The target is a SEC7 domain-containing protein from Pancrustacea, possibly just one domain of it.

Target sequence: MYIFISDLTPEQQKILIDIRRRKTELLLEIQQLKDDLCDVVSEMESLDSGDDSKNSNKTKMMSIGRKKFNMDPKKGIEYLIEKGLLQNTPEHVAHFLHKGEGLNKTAIGDYLGEKNDFNEQVLQAFVELHDFTDLILVQALR

Starting minibinder: SEKFEKIFKTGLYLFRNYGGGDIEYFIRIFERLIRIFIKDISEEEVERLKKMFEEYIEKEKAAQ

A model of the two together, with the target as the first chain:
Amino acid sequence: MYIFISDLTPEQQKILIDIRRRKTELLLEIQQLKDDLCDVVSEMESLDSGDDSKNSNKTKMMSIGRKKFNMDPKKGIEYLIEKGLLQNTPEHVAHFLHKGEGLNKTAIGDYLGEKNDFNEQVLQAFVELHDFTDLILVQALR
Amino acid sequence: SEKFEKIFKTGLYLFRNYGGGDIEYFIRIFERLIRIFIKDISEEEVERLKKMFEEYIEKEKAAQ
Repeated sequence: MYIFISDLTPEQQKILIDIRRRKTELLLEIQQLKDDLCDVVSEMESLDSGDDSKNSNKTKMMSIGRKKFNMDPKKGIEYLIEKGLLQNTPEHVAHFLHKGEGLNKTAIGDYLGEKNDFNEQVLQAFVELHDFTDLILVQALR
Repeated sequence: SEKFEKIFKTGLYLFRNYGGGDIEYFIRIFERLIRIFIKDISEEEVERLKKMFEEYIEKEKAAQ
């Protein structure tokens, strides 16, 4: 059963509008905290880079990139591409997500659901990496 | 058909493994799958498929 805003009393409409405003404010705060955490992770990279081994540096950058991805998937992917650890193609990004090493599954889903052309191509490539056989769902559609 | 069955299975897999239980978010992913793999689909048919998928998921959640 659906309830439309026009079916509510004026008092109920005011409460709904206030709830929606507070939800928007909270979502903005959540995004700001994600941005702050990504900045902190970047600062920790600066503190940990006293060891100048090239293999150690790649491992550290990959670890940082995975942590950034889990906090904000777009920033994590951008970081890895900027560092040369990930090619900027939908197929390479999809393969990275498919391996999933160190990646939060909800963060992967958030990235695949982003509304833009590149992420749509990533979703397509990601699906093509999986073999989806023997799923019993068609019975419910008959 | 076979294309729809694959899209539906894929969407359900993604929902169970990556969706975190947010139905609205996942309906968008399912719509995206439909448009990627079924070219020239009408808007009416897209909405019909989305509704079928939504009803299936809601039934599955209610059975928990």

Every structure and binding outcome here comes from computation, and none has been measured.

What does T10W/L33M do to the starting design?

Result: Predicted binding is weaker. In the starting design, which is our baseline, Thr10 on the binder's first helix rests against the target's Val127 and Phe132, while Leu33 on its second helix meets the target's Leu123. The variant cannot be placed reliably on the target. A bulky tryptophan may crowd its site, but either substitution could be responsible.

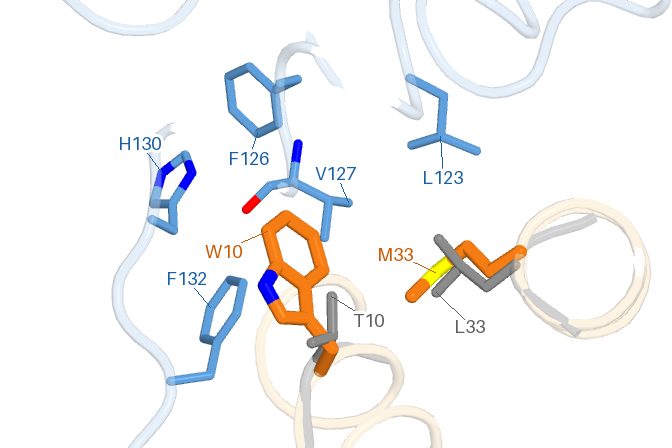
T10W/L33M overlaid on the baseline pose near target Leu123, Val127 and Phe132, with old side chains gray, new ones orange and target residues blue. Here and below, any dashes link polar atoms that lie close in one sampled model; the discussion ignores those that don't recur across predictions.

How does I36K fare on the binder's second helix?

Result: It is expected to reduce affinity. Ile36 lies against the target's Gln124, and with lysine there the model settles on no dependable arrangement. A flexible, charged side chain is probably a poor substitute for a compact, nonpolar one here.

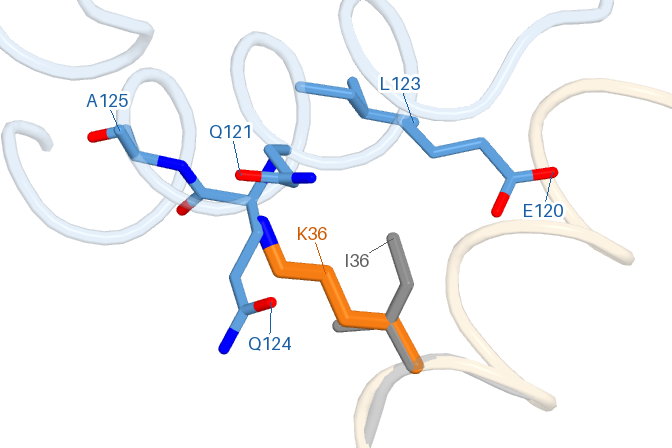
I36K overlaid on the baseline pose, near target Leu123 and Gln124.

What about R16Q, on the first helix?

Result: Predicted binding is about the same. Neither arginine nor glutamine keeps a consistent contact with the target, which probably explains why removing the charge matters so little. The baseline stays.

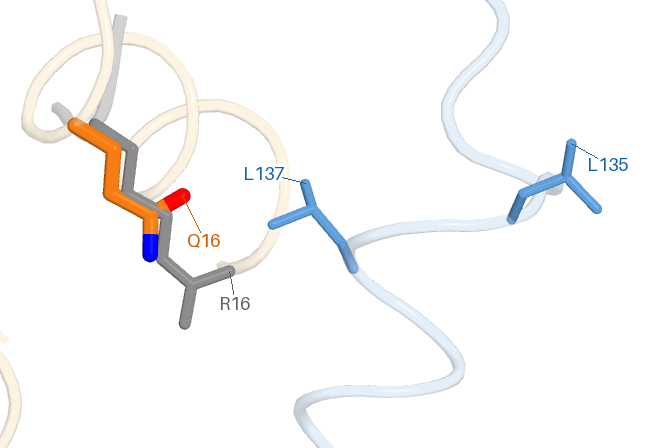
R16Q, with target Leu135 and Leu137.

What happens with K6Q/F37Y?

Result: The variant is predicted to bind much more tightly, and it becomes the baseline. The binder's Lys6 had no lasting contact, whereas Gln6 grazes the target's Leu135. On the second helix, Phe37 lay against the target's Val127, and Tyr37 meets Ile136 instead.

Other contacts appear too. The binder's Gly19 backbone hydrogen-bonds to target Thr106, its Phe26 rests on target Gly109, and its Arg28 hydrogen-bonds to the backbone of target Gly113. The gain may reflect better seating overall, and it cannot be assigned to either substitution alone.

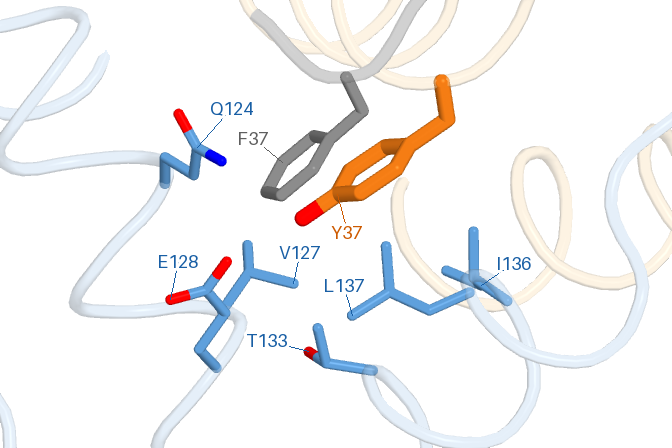
F37Y, with target Val127, Glu128 and Ile136.

Where does S1E/L14F lead?

Result: Predicted binding is far weaker. Ser1, at the binder's tip, has no regular partner, but Leu14 on the first helix sits against the target's Phe126. The variant yields no trustworthy pose. Crowding by the larger ring at position 14 is plausible, though the pair does not isolate it.

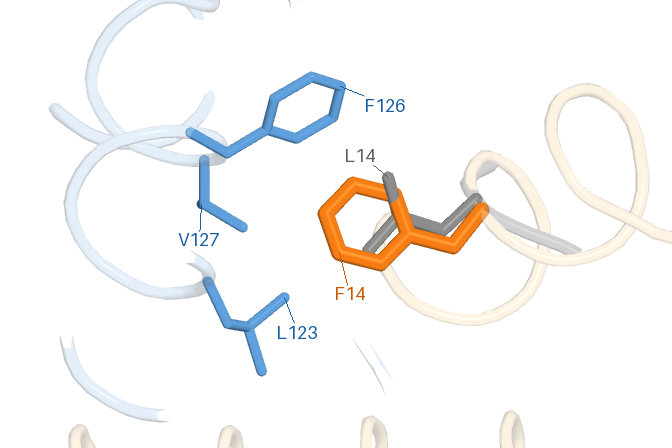
L14F overlaid on the baseline pose, near target Leu123, Phe126 and Val127.

What is the effect of R32Y, on the second helix?

Result: It is expected to reduce affinity sharply. Arg32 hydrogen-bonds to the backbone of the target's Leu112 and Glu114 while lying along Glu120 and Leu123. Tyrosine still touches the latter pair but loses the hydrogen bonds. The binder's Gly19 also lets go of target Thr106, and its Tyr37 of target Ile136. Arginine's long reach and hydrogen-bond donors seem well matched to this stretch of backbone.

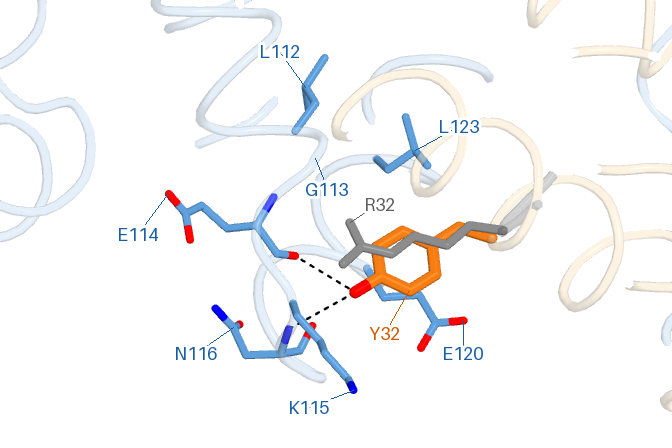
R32Y, with target Leu112, Glu114, Glu120 and Leu123.

What does T10S change?

Result: This variant is predicted to bind more weakly. Thr10 touches both Val127 and Phe132 on the target, but serine, a methyl group smaller, reaches only Phe132. The hydrogen bond from binder Gly19 to target Thr106 also disappears. The position appears to need enough carbon to span both hydrophobic neighbors.

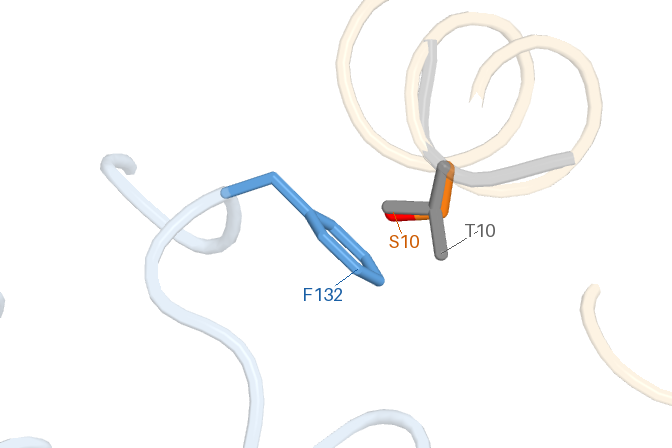
T10S, with the old binder overlaid on the new pose beside target Phe132.

How does the design respond to L14A?

Result: Predicted affinity falls steeply. Leu14 covers the target's Phe126, and with alanine the model finds no convincing way to seat the binder. A lone methyl group probably leaves a gap. Together with the phenylalanine variant, this suggests a site that suits leucine's size and shape.

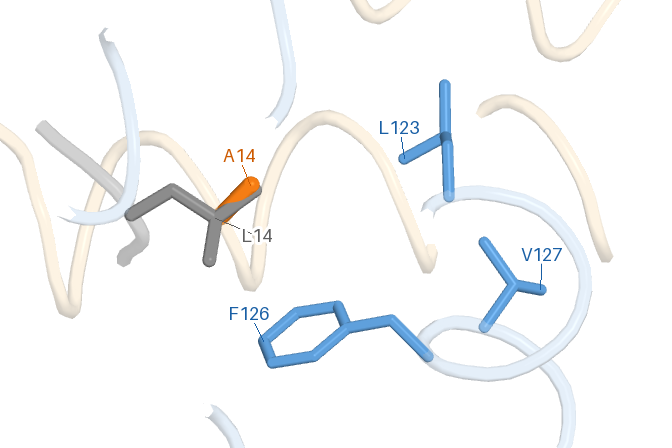
L14A, with target Leu123, Phe126 and Val127.

What comes of Q6R/G21I?

Result: Binding is predicted to be much weaker. The binder's Gln6 only brushes target Leu135, and Gly21, in the loop between its first two helices, lightly touches target Thr106 and Asp110. The variant has no well-defined pose. Isoleucine could strain a turn that depends on glycine's flexibility, but the arginine may contribute as well.

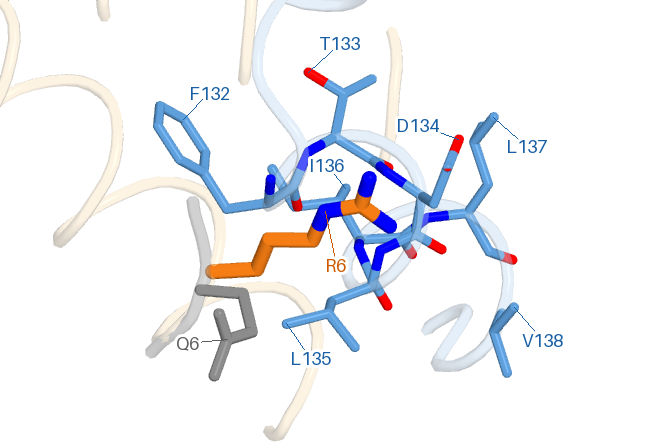
Q6R overlaid on the baseline pose, near target Phe132, Leu135 and Val138.

And Y37W?

Result: It is expected to reduce affinity. Tyr37 leans on the target's Ile136, while tryptophan lies against Val127, as the original phenylalanine did. Tyrosine's shape or hydroxyl may suit this end of the second helix better than a larger ring does.

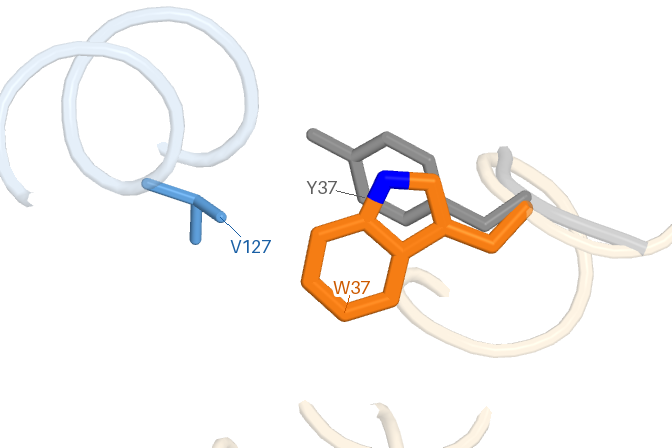
Y37W, with the old binder overlaid on the new pose beside target Val127.

What happens with T10P?

Result: The variant is predicted to bind far more weakly. Proline keeps threonine's contacts with target Val127 and Phe132, but the binder shifts. Its Phe8 picks up target Leu137, and its Lys9 picks up Phe132 and Leu135. Meanwhile, the hydrogen bonds to target Thr106 and Gly113 made by Gly19 and Arg28 vanish, as does Tyr37's contact with target Ile136. Proline lacks the backbone NH that a helix relies on, so it probably distorts the first helix.

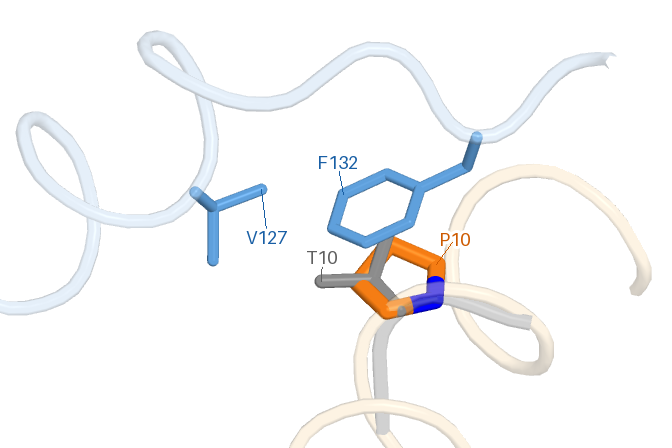
T10P, with the old binder overlaid on the new pose beside target Val127 and Phe132.

How does Y25L fare, early in the second helix?

Result: It is expected to enhance affinity, and the variant becomes the baseline. Tyr25 lay across the target's Asp110 and Gly113, whereas leucine touches only Gly113. The binder repositions, and its Tyr37 gains a hydrogen bond to target Glu128. It gives up the Gly19 bond to target Thr106, along with Phe26's contact with target Gly109 and Arg28's with target Lys115.

The contacts alone do not clearly explain the gain. Perhaps a smaller side chain lets the helix settle more comfortably against the target's glycine.

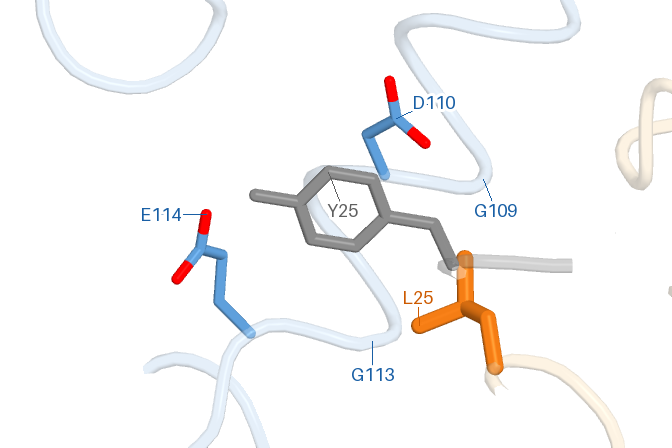
Y25L, with target Gly109, Asp110, Gly113 and Glu114.

What does I36K do on this baseline?

Result: Predicted binding is much weaker. Ile36 rests on the target's Gln124, but lysine finds no stable partner and the binder moves. Lysine has now fared poorly in two backgrounds, which suggests that isoleucine's nonpolar surface is useful even against a polar target residue.

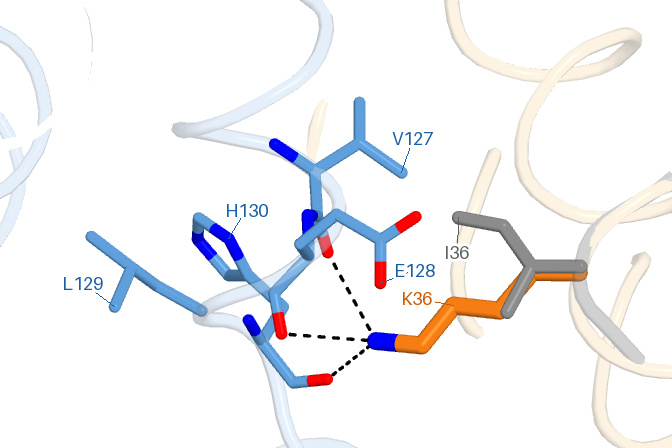
I36K, with the old binder overlaid on the new pose near target Val127, Glu128 and His130.

What about K59R, on the third helix?

Result: Expected affinity is essentially unchanged, so the baseline stays. Neither side chain holds a contact with the target. Elsewhere, binder Ile29 gains a contact with target Leu112, and binder Arg28 comes up against the similarly charged target Lys115, with no clear net effect.

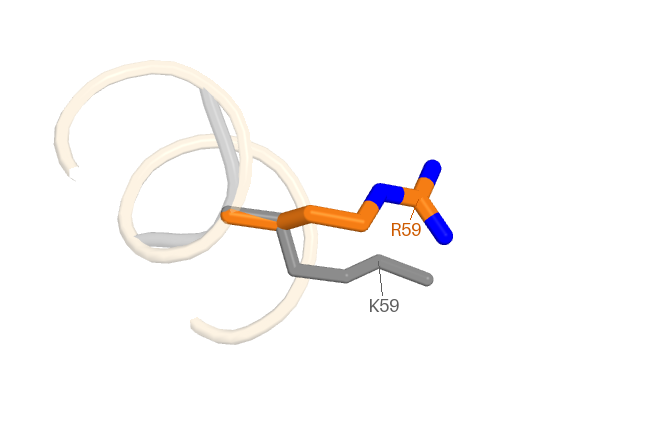
K59R, with the old binder overlaid on the new pose and no target residue near enough to draw.

What follows from I29Y?

Result: A large drop in affinity is predicted. Ile29, on the second helix, nestles against the target's Gly113 and Leu123. With tyrosine, the complex cannot be modelled with confidence. The helix probably approaches too closely here to admit a long aromatic side chain.

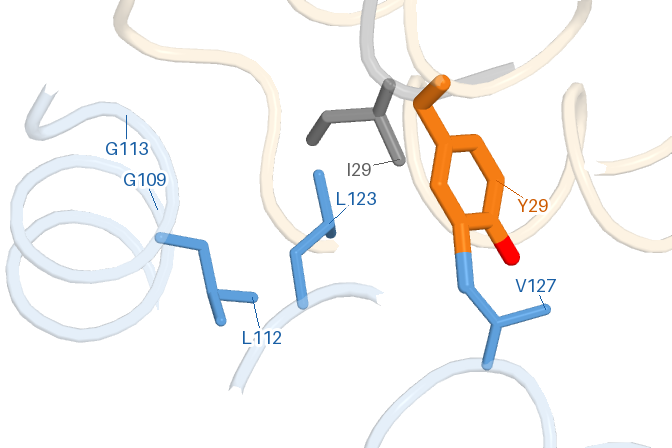
I29Y, with target Leu112, Gly113 and Leu123.

What is the effect of T10Q/K59R?

Result: Predicted binding holds roughly level, and neither substitution is kept. Gln10 touches target Val127 and Phe132 just as threonine does, and Arg59 skims target Ala140, where lysine had no contact. The binder's Leu14 also reaches target Val127, and its Tyr56 hydrogen-bonds to the backbone of target Val138, without an evident benefit. Glutamine's methylene groups may supply the carbon that serine lacked.

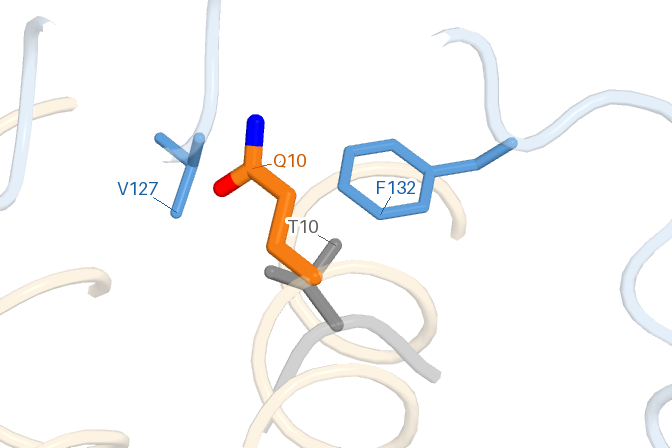
T10Q, with target Val127 and Phe132.

What happens with N17Q/R32Y?

Result: The pair is expected to reduce affinity greatly. Asn17 on the first helix just grazes the target's Lys105, and glutamine forms a hydrogen bond to it. But Tyr32 loses arginine's bonds to the backbone of target Leu112, Gly113 and Glu114, and moves over to Gln124.

In the shifted pose, binder Glu24 forms a salt bridge with target Lys115, but the binder's Thr10, Leu14 and Ile29 lose their contacts with target Val127, Phe126 and Gly113, respectively. Since R32Y alone was very costly earlier, it is the likelier cause.

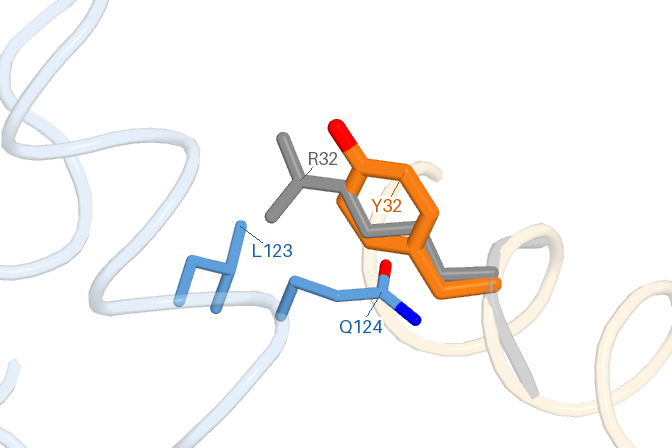
R32Y, with the old binder overlaid on the new pose near target Leu123 and Gln124.

How does T10Q/K51R compare?

Result: The prediction shows no real change in binding, and the baseline stays. Gln10 again preserves the contacts with target Val127 and Phe132, while position 51 on the third helix stays out of contact as either lysine or arginine. Binder Leu14 again reaches target Val127, and binder Tyr56 touches and hydrogen-bonds to target Val138. Extra contacts need not mean tighter predicted binding.

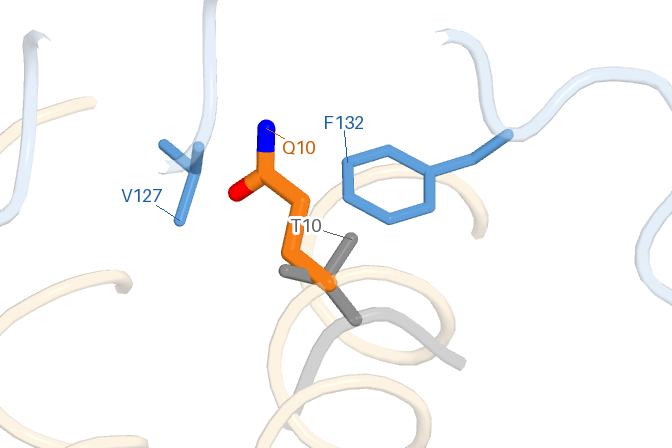
T10Q, with target Val127 and Phe132.

The best design overall carries K6Q/Y25L/F37Y. It has a confidently modelled interface and is predicted to bind much more tightly than the starting design.

Final sequence: SEKFEQIFKTGLYLFRNYGGGDIELFIRIFERLIRIYIKDISEEEVERLKKMFEEYIEKEKAAQ

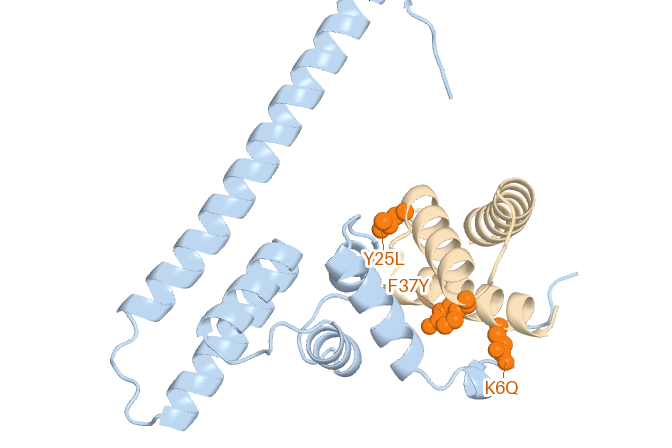
The final complex, with the target pale blue, the binder pale orange and side chains that differ from the start as orange spheres.

For this target, the predictions favor a binder whose first two helices lay well-fitted side chains over Leu123, Phe126, Val127 and Phe132. On the first helix, that means leucine at position 14 against target Phe126, and threonine or glutamine at 10 across target Val127 and Phe132. The binder's Tyr13 and Tyr18 add aromatic contacts, and its Lys9 touches target Val138, though none of these was varied.

On the second helix, the predictions favor leucine at 25 and isoleucine at 29 over target Gly113, and arginine at 32 to bond with the target backbone from Leu112 to Glu114. Leu33 covers target Leu123 and Val127, isoleucine suits 36 against target Gln124, and tyrosine at 37 can hydrogen-bond to target Glu128.

They disfavor serine or proline at 10, alanine at 14, tyrosine at 29 or 32, lysine at 36 and tryptophan at 37. Tryptophan at 10, phenylalanine at 14 and isoleucine at 21 are also suspect, although each was tried only alongside another substitution. The mild swaps at binder positions 16, 51 and 59 make little predicted difference.